The target is a metal-binding protein from Carboxydothermus islandicus.

Target sequence: MVSVKNYLELCQIAKDLGAEDAKIISTEQVVTAPWVTLKCRYGCDSYNATHCCPPRTPSYKETREILNSYHYGVLIMTNSLPRTTPLVVKIEREIFLRGFYKAFGLGAGPCKLCTECNLERCRHPLEARPSMEACGIDVYATARAAGFNLEVLRDKEEQETCFGLILIE

Starting minibinder sequence: SLDEMFARVKAARGEAFLRAMDETLDALNREMARKSGDPEEVRAFAEASELIRRMVRSGEMPEAEAVALIDTLLREVQQ

Structure prediction before any mutation:
């Protein structure tokens, strides 16, 4: 079976689960940069606070190596920061169940699953996922590269536009 | 080559994109028909190609997303 229909079906699943939009992306279109985690390193209260925060997450270079071990992902758009990572986790699960054993999601914002993170052993390994930014991904450059029209999205400033990425294979 | 044709798709915009896309999809379908002995595989590949054309021309699919999907077709032909 040609993969195009399968990938478009995954995008439809993402939308059915609650994403405002979803697009197939090549991992070559994902933008990594060293500056992305800079503010986390020097000014963020979450730095080193959870498994999902720098420096515990992959660096931008390590993220590029991880991305190079895949070819495609689903980039989702949401209108809610707190909904984004839970939605990413749901979509990752559906992709995995369709036989994509490497499926792995990157969400938005810091992990808030626990009052205090157990840094020795995560209590929620199936739900805890780092954000794209925590992994050194430039979210807006990636969304632009994937074909989202960010000029139109900026005009809708009443709603927070967030993105998540689910690596497929 | 198919790789050179795909490179032109990635670099093109607008009307040039549409032309590069059509030429590349046509070449990919000719190669799939040549290498595959399964008529159902050839037909499914052609259907996927036509879906991409239709969605780009209707404005439902941005050029960047089409590039990602054409890349999947190229990989299938070359494997």
């Amino acid at each position: 079976m040609v993969s195009v229909k399968n990938y478009l079906e995954l995008c439809q699943i993402a939308k059915d689960l609650g994403a405002e939009d979803a697009k197939i992306i090549s991992t070559e279109q994902v933008v990594t940069a060293p500056w992305v985690t800079l503010k986390c390193r020097y000014g963020c209260d979450s730095y080193n606070a959870t498994h999902c925060c720098p420096p515990r997450t992959p660096s931008y270079k390590e993220t590029r190596e991880i991305l190079n071990s895949y070819h495609y992902g689903v980039l989702i758009m949401t209108n809610s920061l707190p909904r984004t990572t839970p939605l990413v986790v749901k979509i990752e699960r559906e992709i995995f169940l369709r036989g994509f054993y490497k499926a792995f999601g990157l969400g938005a914002g810091p992990c808030k699953l626990c009052t205090e993170c157990n840094l020795e052993r995560c209590r929620h390994p199936l739900e805890a996922r780092p954000s794209m930014e925590a992994c050194g991904i430039d979210v807006y450059a990636t969304a632009r590269a994937a074909g989202f029209n960010l000029e139109v999205l900026r005009d809708k400033e009443e709603q927070e536009t967030c993105f998540g990425l689910i690596l497929i294979e | 080559s198919l790789d050179e044709m795909f490179a032109r798709v990635k670099a093109a915009r607008g009307e040039a994109f549409l032309r590069a896309m059509d030429e590349t999809l046509d070449a990919l379908n000719r190669e799939m028909a040549r290498k595959s002995g399964d008529p159902e595989e050839v037909r499914a590949f052609a259907e996927a190609s036509e879906l991409i054309r239709r969605m780009v021309r209707s404005g439902e699919m941005p050029e960047a997303e089409a590039v990602a999907l054409i890349d999947t077709l190229l990989r299938e032909v070359q494997q």

Every structure and effect on binding described here is a computed prediction, plausible but never measured.

## Variant 1: A48F+R75Y

With A48F+R75Y, the modelled interface deteriorates sharply from the starting design, our initial reference. There, A48 in the binder's third helix rests against target V4, while R75 in the fourth lies along target H71 and Y72 and hydrogen-bonds to H71. The variant cannot be placed reliably. Phenylalanine may crowd V4, and tyrosine lacks arginine's flexible reach, but their effects cannot be separated.

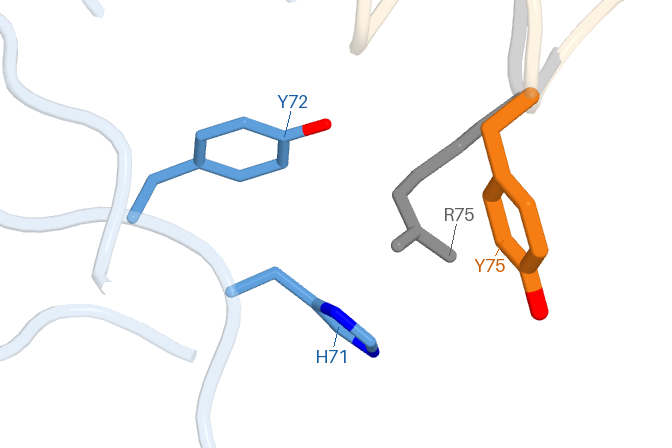
R75Y near target H71 and Y72, overlaid on the reference pose, with the old side chain gray, the new one orange and target residues blue. Throughout, dashed lines are the polar contacts of just the one model drawn; some don't hold up in repeat predictions, and the text doesn't count them.

## Variant 2: D71E

The predicted effect of D71E is strongly negative. Binder D71, in the fourth helix, touches and hydrogen-bonds to target Y72, whereas the variant finds no convincing position. Glutamate keeps the charge but adds a carbon, so this bond may depend on side-chain length.

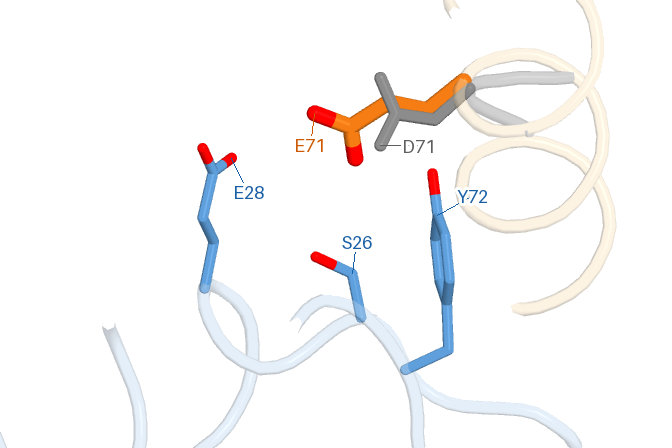
D71E overlaid on the reference pose, with target S26, E28 and Y72.

## Variant 3: E76L

E76L is predicted to bind much more weakly. Near the binder's C-terminus, E76 touches target V2 and hydrogen-bonds to target S3. Leucine's side chain cannot make that bond, which may be why no dependable complex emerges.

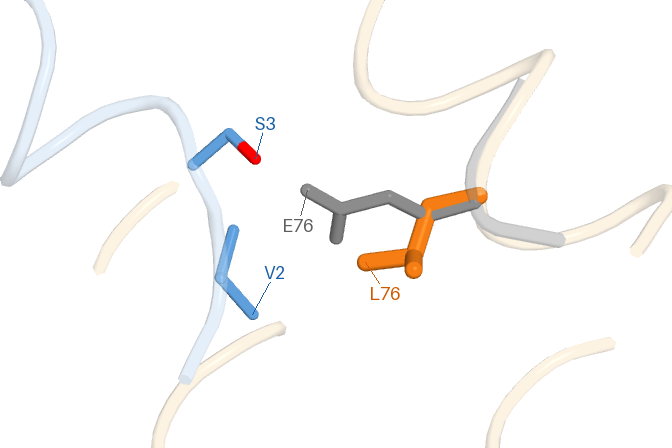
E76L overlaid on the reference pose, with target V2 and S3.

## Variant 4: E41L

E41L makes the modelled interface much worse. Binder E41, in the third helix, has no steady target contact to lose, yet the variant's placement becomes uncertain. The contacts do not explain this.

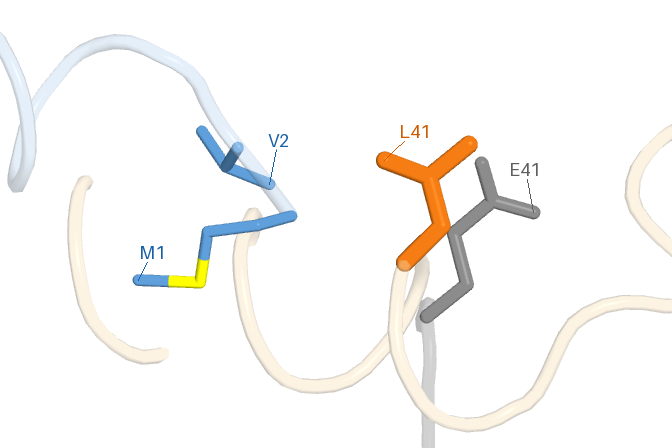
E41L overlaid on the reference pose, with target M1 and V2.

## Variant 5: R75F

For R75F, the predicted effect is negative. Phenylalanine still touches target H71, but loses the hydrogen bond to it and the contact with target Y72. Binder E65 trades its bond to the target I24 backbone for a salt bridge with target K23, while binder A68 and L69 lose touch with target S26 and Y7, respectively. A ring seems a poor substitute for arginine, which offers both a long packing surface and a hydrogen-bonding tip.

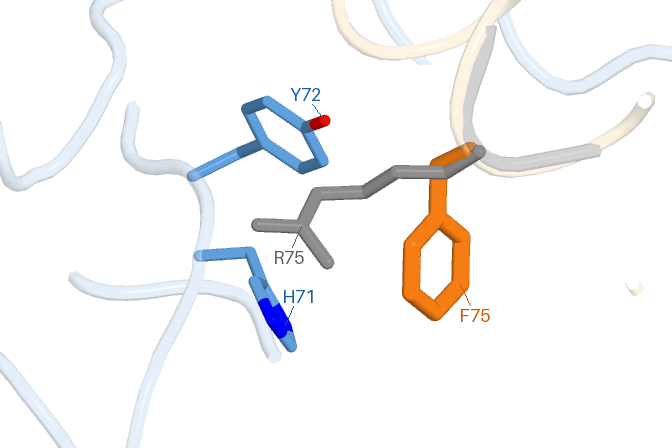
R75F beside target H71 and Y72.

## Variant 6: A44R

The modelled interface deteriorates badly with A44R. Binder A44, in the third helix, only grazes target V2, and the arginine variant has no trustworthy pose. A long, positively charged side chain may be unwelcome near the target's N-terminus.

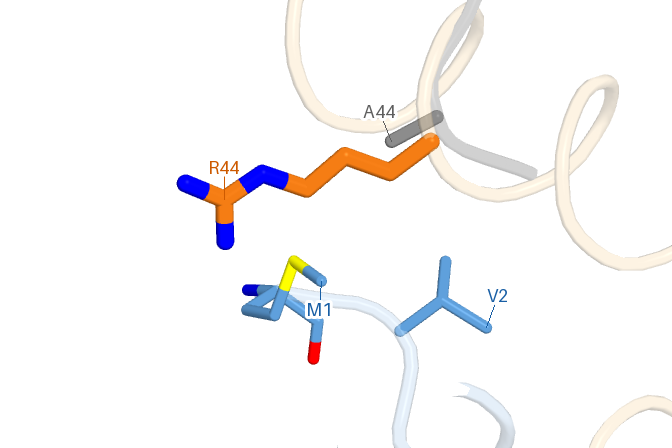
A44R overlaid on the reference pose, with target M1 and V2.

## Variant 7: E65Q

E65Q is predicted to bind more weakly. In the binder's fourth helix, E65 lies against target K23 and hydrogen-bonds to the target I24 backbone. Glutamine keeps both interactions, adding contact with I24 and a bond to the target A146 backbone. However, binder P62 leaves K23, and binder A68 leaves target I25 and S26. Those losses, and the missing negative charge beside a lysine, may outweigh the extra bond.

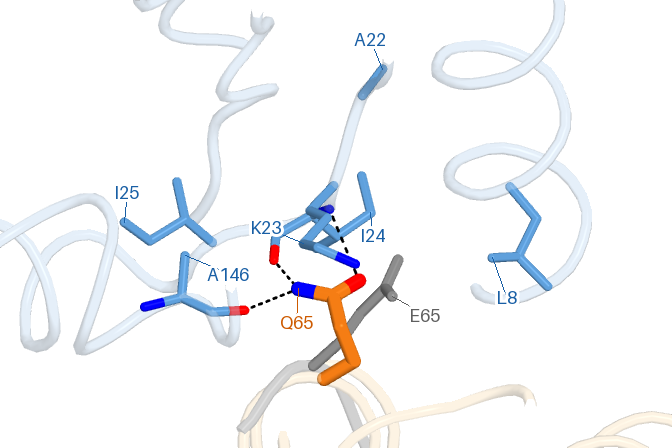
E65Q among target L8, A22, K23, I24, I25 and A146.

## Variant 8: E65D+E76A

E65D+E76A has a negative predicted effect. The binder adopts a different pose, with D65 touching and hydrogen-bonding to target Y101, and A76 meeting target P125 and L126. Shortening both glutamates may loosen their hold near target K23 and S3, though neither change is isolated.

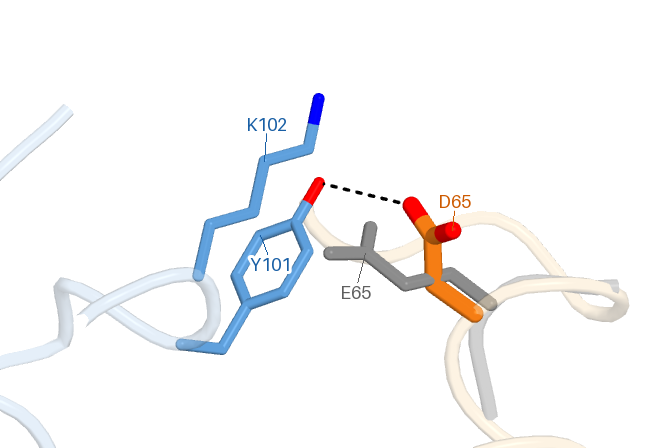
E65D near target Y101 and K102, with the old binder overlaid on the new pose.

## Variant 9: A44E+S49A

With A44E+S49A, the modelled interface improves, and this variant becomes the reference. Binder position 44 shifts its light contact from target V2 to M1. Position 49, also in the third helix, has no steady target contact before or after, and binder E65 loses its bond to the target I24 backbone.

These contacts do not explain the gain. Glutamate might suit the positive charge of the target's N-terminus, and alanine generally stabilizes helices better than serine, but neither change can take the credit alone.

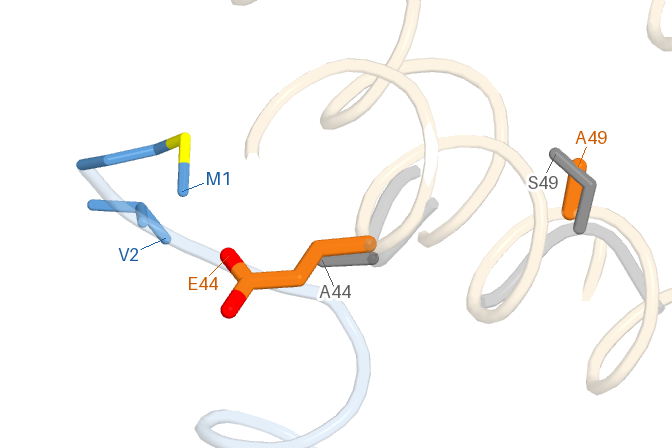
A44E+S49A with target M1 and V2.

## Variant 10: V67H+L69N

V67H+L69N is predicted to bind far more weakly than the new reference. In the binder's fourth helix, V67 merely brushes target Q29, but L69 nestles among target V4, Y7, L8 and I24. The variant cannot be positioned with confidence. Polar asparagine against that hydrophobic patch is the likelier cause, although histidine may contribute.

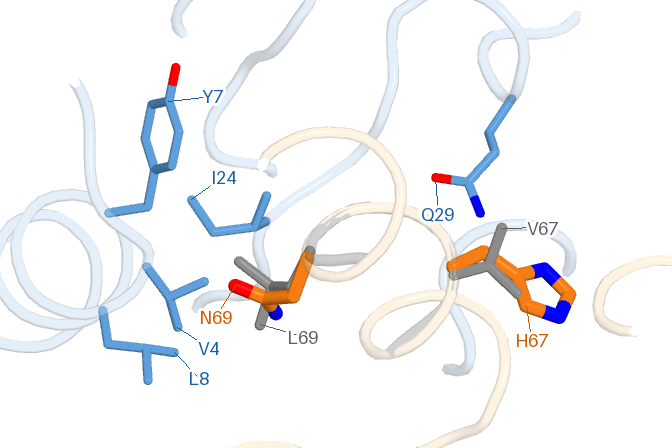
V67H+L69N overlaid on the reference pose, with target V4, Y7, L8, I24 and Q29.

## Variant 11: A68L+L69W

The predicted effect of A68L+L69W is severely negative, and no reliable pose remains. In the reference, binder A68 sits against I24 and I25 on a target strand, next to the patch holding binder L69. Both replacements are hydrophobic but considerably larger, so together they may overfill the space.

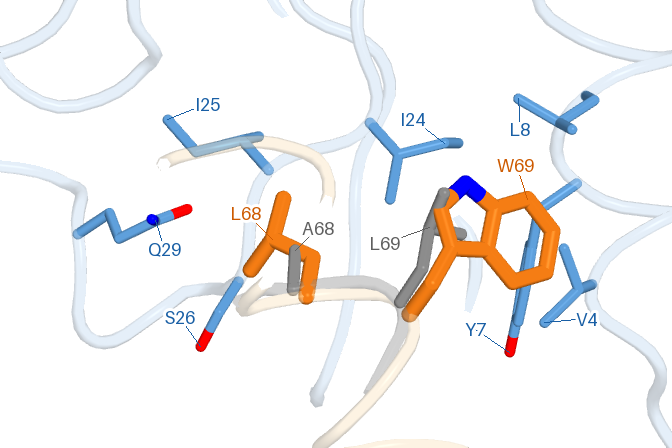
A68L+L69W overlaid on the reference pose, with target V4, Y7, L8, I24, I25, S26 and Q29.

## Variant 12: A68Q+L73S

Under A68Q+L73S, the modelled interface deteriorates greatly. The binder's A68 touches target I24 and I25, and its L73 covers target V4, but the variant's placement is too uncertain to assign new contacts. Both changes bring polar groups to hydrophobic surfaces, and either could be responsible.

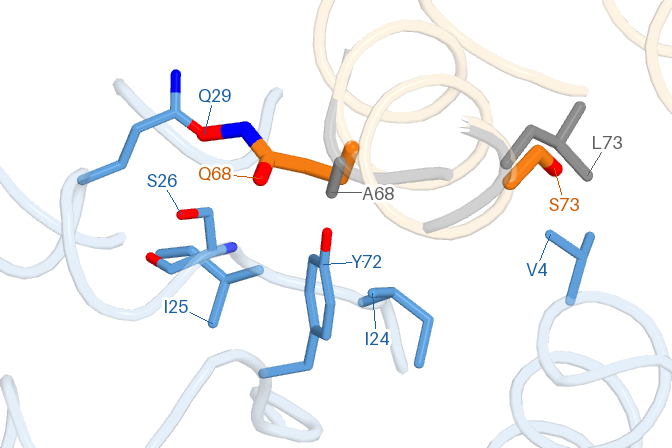
A68Q+L73S with target V4, I24, I25, S26, Q29 and Y72.

## Variant 13: A64Y

A64Y is predicted to bind much more weakly. Early in the binder's fourth helix, A64 touches target A146 and hydrogen-bonds through its backbone to target Q29. Tyrosine spreads across target I25, Q29, A145 and A146 and bonds to the Q29 backbone. Binder E65 regains its bond to target I24, while binder P62 loses target G147. The added contacts do not account for the outcome, though the bulky ring may disturb how the helix sits.

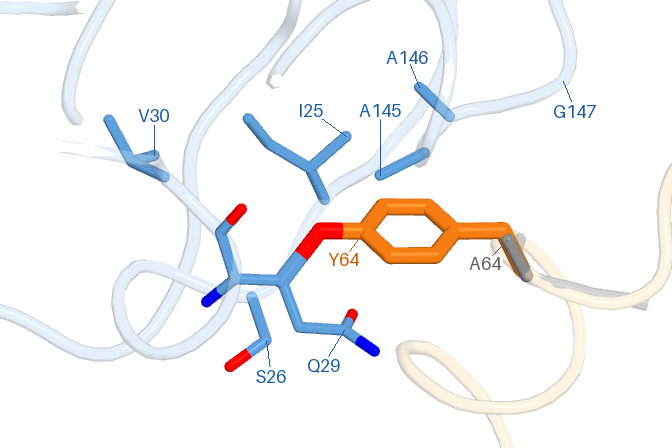
A64Y among target I25, S26, Q29, V30, A145, A146 and G147.

## Variant 14: L69K+E76F

L69K+E76F has a strongly negative predicted effect and yields no credible pose. Lysine brings a charge to the hydrophobic patch around target V4, L8 and I24, where burial would probably be costly. Binder E76 only skims target M1 and V2 in this reference, but phenylalanine there may share the blame.

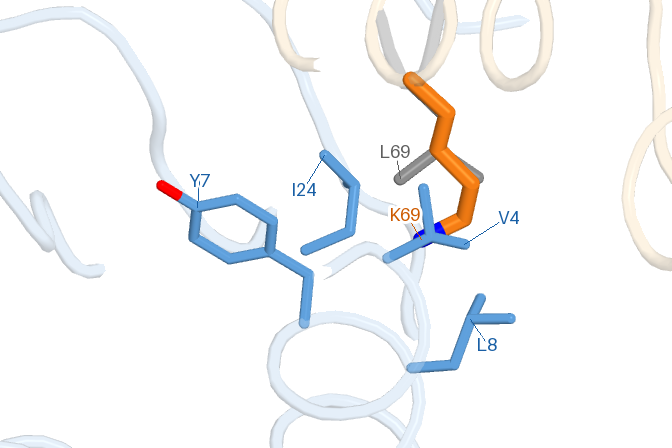
L69K overlaid on the reference pose, with target V4, Y7, L8 and I24.

## Variant 15: K10F+E65R

The modelled interface deteriorates steeply with K10F+E65R, leaving the binder's position unresolved. K10, in the binder's first helix, had slight contact with target E28, and binder E65 lay against target K23. Arginine could repel that lysine, while phenylalanine removes a possible attraction to E28.

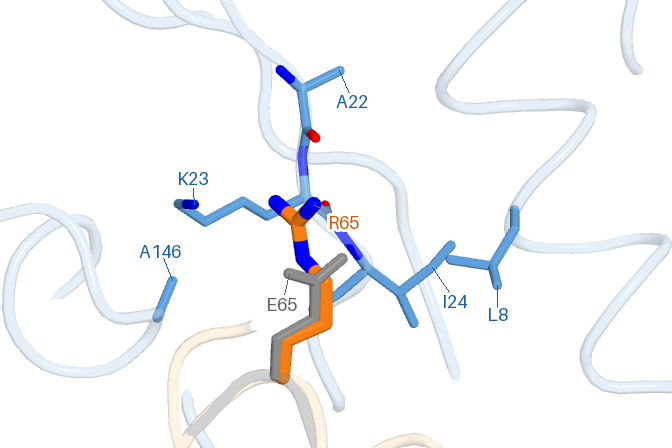
E65R overlaid on the reference pose, with target L8, A22, K23, I24 and A146.

## Variant 16: E41A

E41A leaves predicted binding about the same and is not carried forward. Binder E41 touches target M1 in this reference, whereas alanine makes no steady contact. That peripheral interaction apparently contributes little.

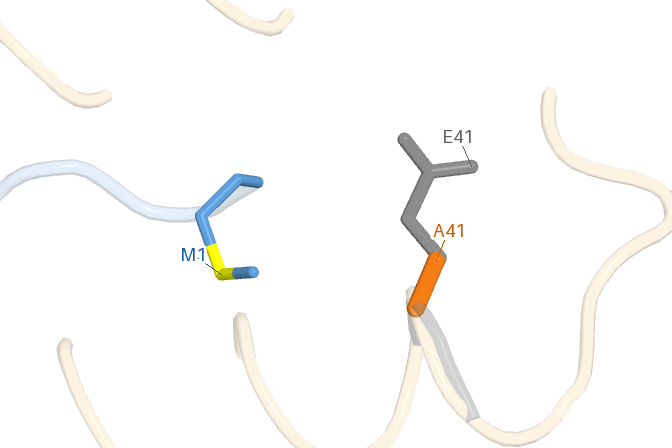
E41A near target M1.

## Variant 17: A68V

A68V is predicted to bind more tightly and becomes the reference. Valine keeps alanine's contacts with target I24 and I25 and also reaches target S26 and Y72. There are losses elsewhere: the binder A64 backbone bond to target Q29, binder L69's contact with target Y7, and binder D71's packing against target Y72. A compact hydrophobic branch seems to fill spare room here, where the longer leucine and glutamine, each tested with another change, may not fit.

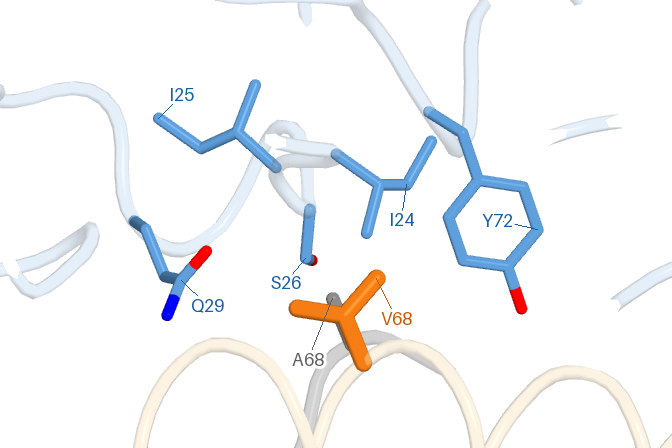
A68V among target I24, I25, S26, Q29 and Y72.

## Variant 18: E41L+T72V

The predicted effect of E41L+T72V is positive, and both changes are kept. In the binder's fourth helix, T72 touches target Y7 and Y72, and valine retains these contacts while adding target S3 and V4. Swapping threonine's hydroxyl for a methyl group plausibly suits this largely hydrophobic surface. Binder position 41 goes from no steady contact to grazing target V2.

E41L alone was strongly unfavorable in the starting design, which makes T72V the tempting explanation. However, the background has since changed, and T72V is never tested alone.

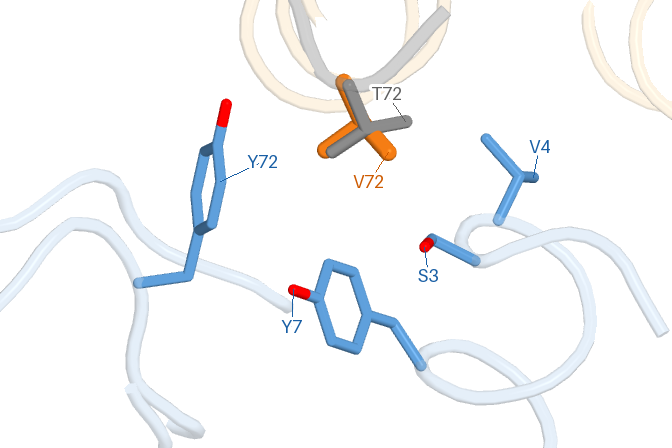
T72V among target S3, V4, Y7 and Y72.

## What the target asks of a binder

The best design overall is variant 18, carrying E41L+A44E+S49A+A68V+T72V. Its modelled interface is confident and far better than the starting one.

Final sequence: SLDEMFARVKAARGEAFLRAMDETLDALNREMARKSGDPELVREFAEAAELIRRMVRSGEMPEAEAVVLIDVLLREVQQ

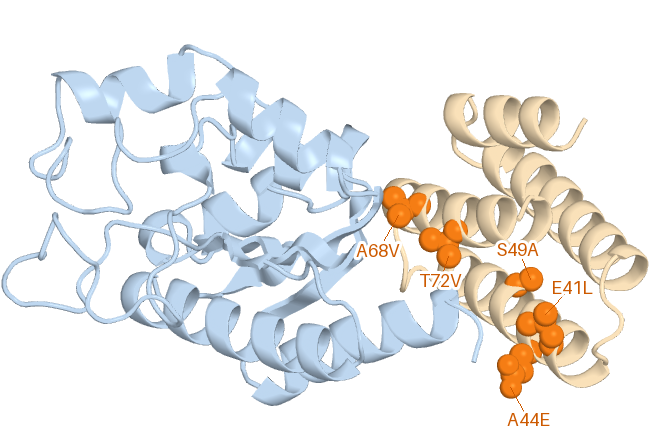
The final complex, with the target pale blue, the binder pale orange and side chains that differ from the start as orange spheres.

The predictions favor a hydrophobic core of moderately sized side chains, mostly on the binder's fourth helix. Binder V68 lies on the target's I24–S26 strand, L69 meets target V4, L8 and I24, and V72 spans target S3, V4, Y7 and Y72. Binder A48 and L73 also cover target V4, and L51 covers target L8.

Around this core, the predictions favor polar side chains of the right length and charge. Binder E65 and E47 form salt bridges with target K23 and K5, respectively. Binder D71 hydrogen-bonds to target Y72, R75 to target H71, and E76 to target S3.

They disfavor arginine at binder position 44, a bulky ring at 64, loss of charge at 65, a longer acid at 71, an aromatic at 75 and leucine at 76. On the less direct evidence of paired changes, they also argue against polar, charged or oversized side chains in the core.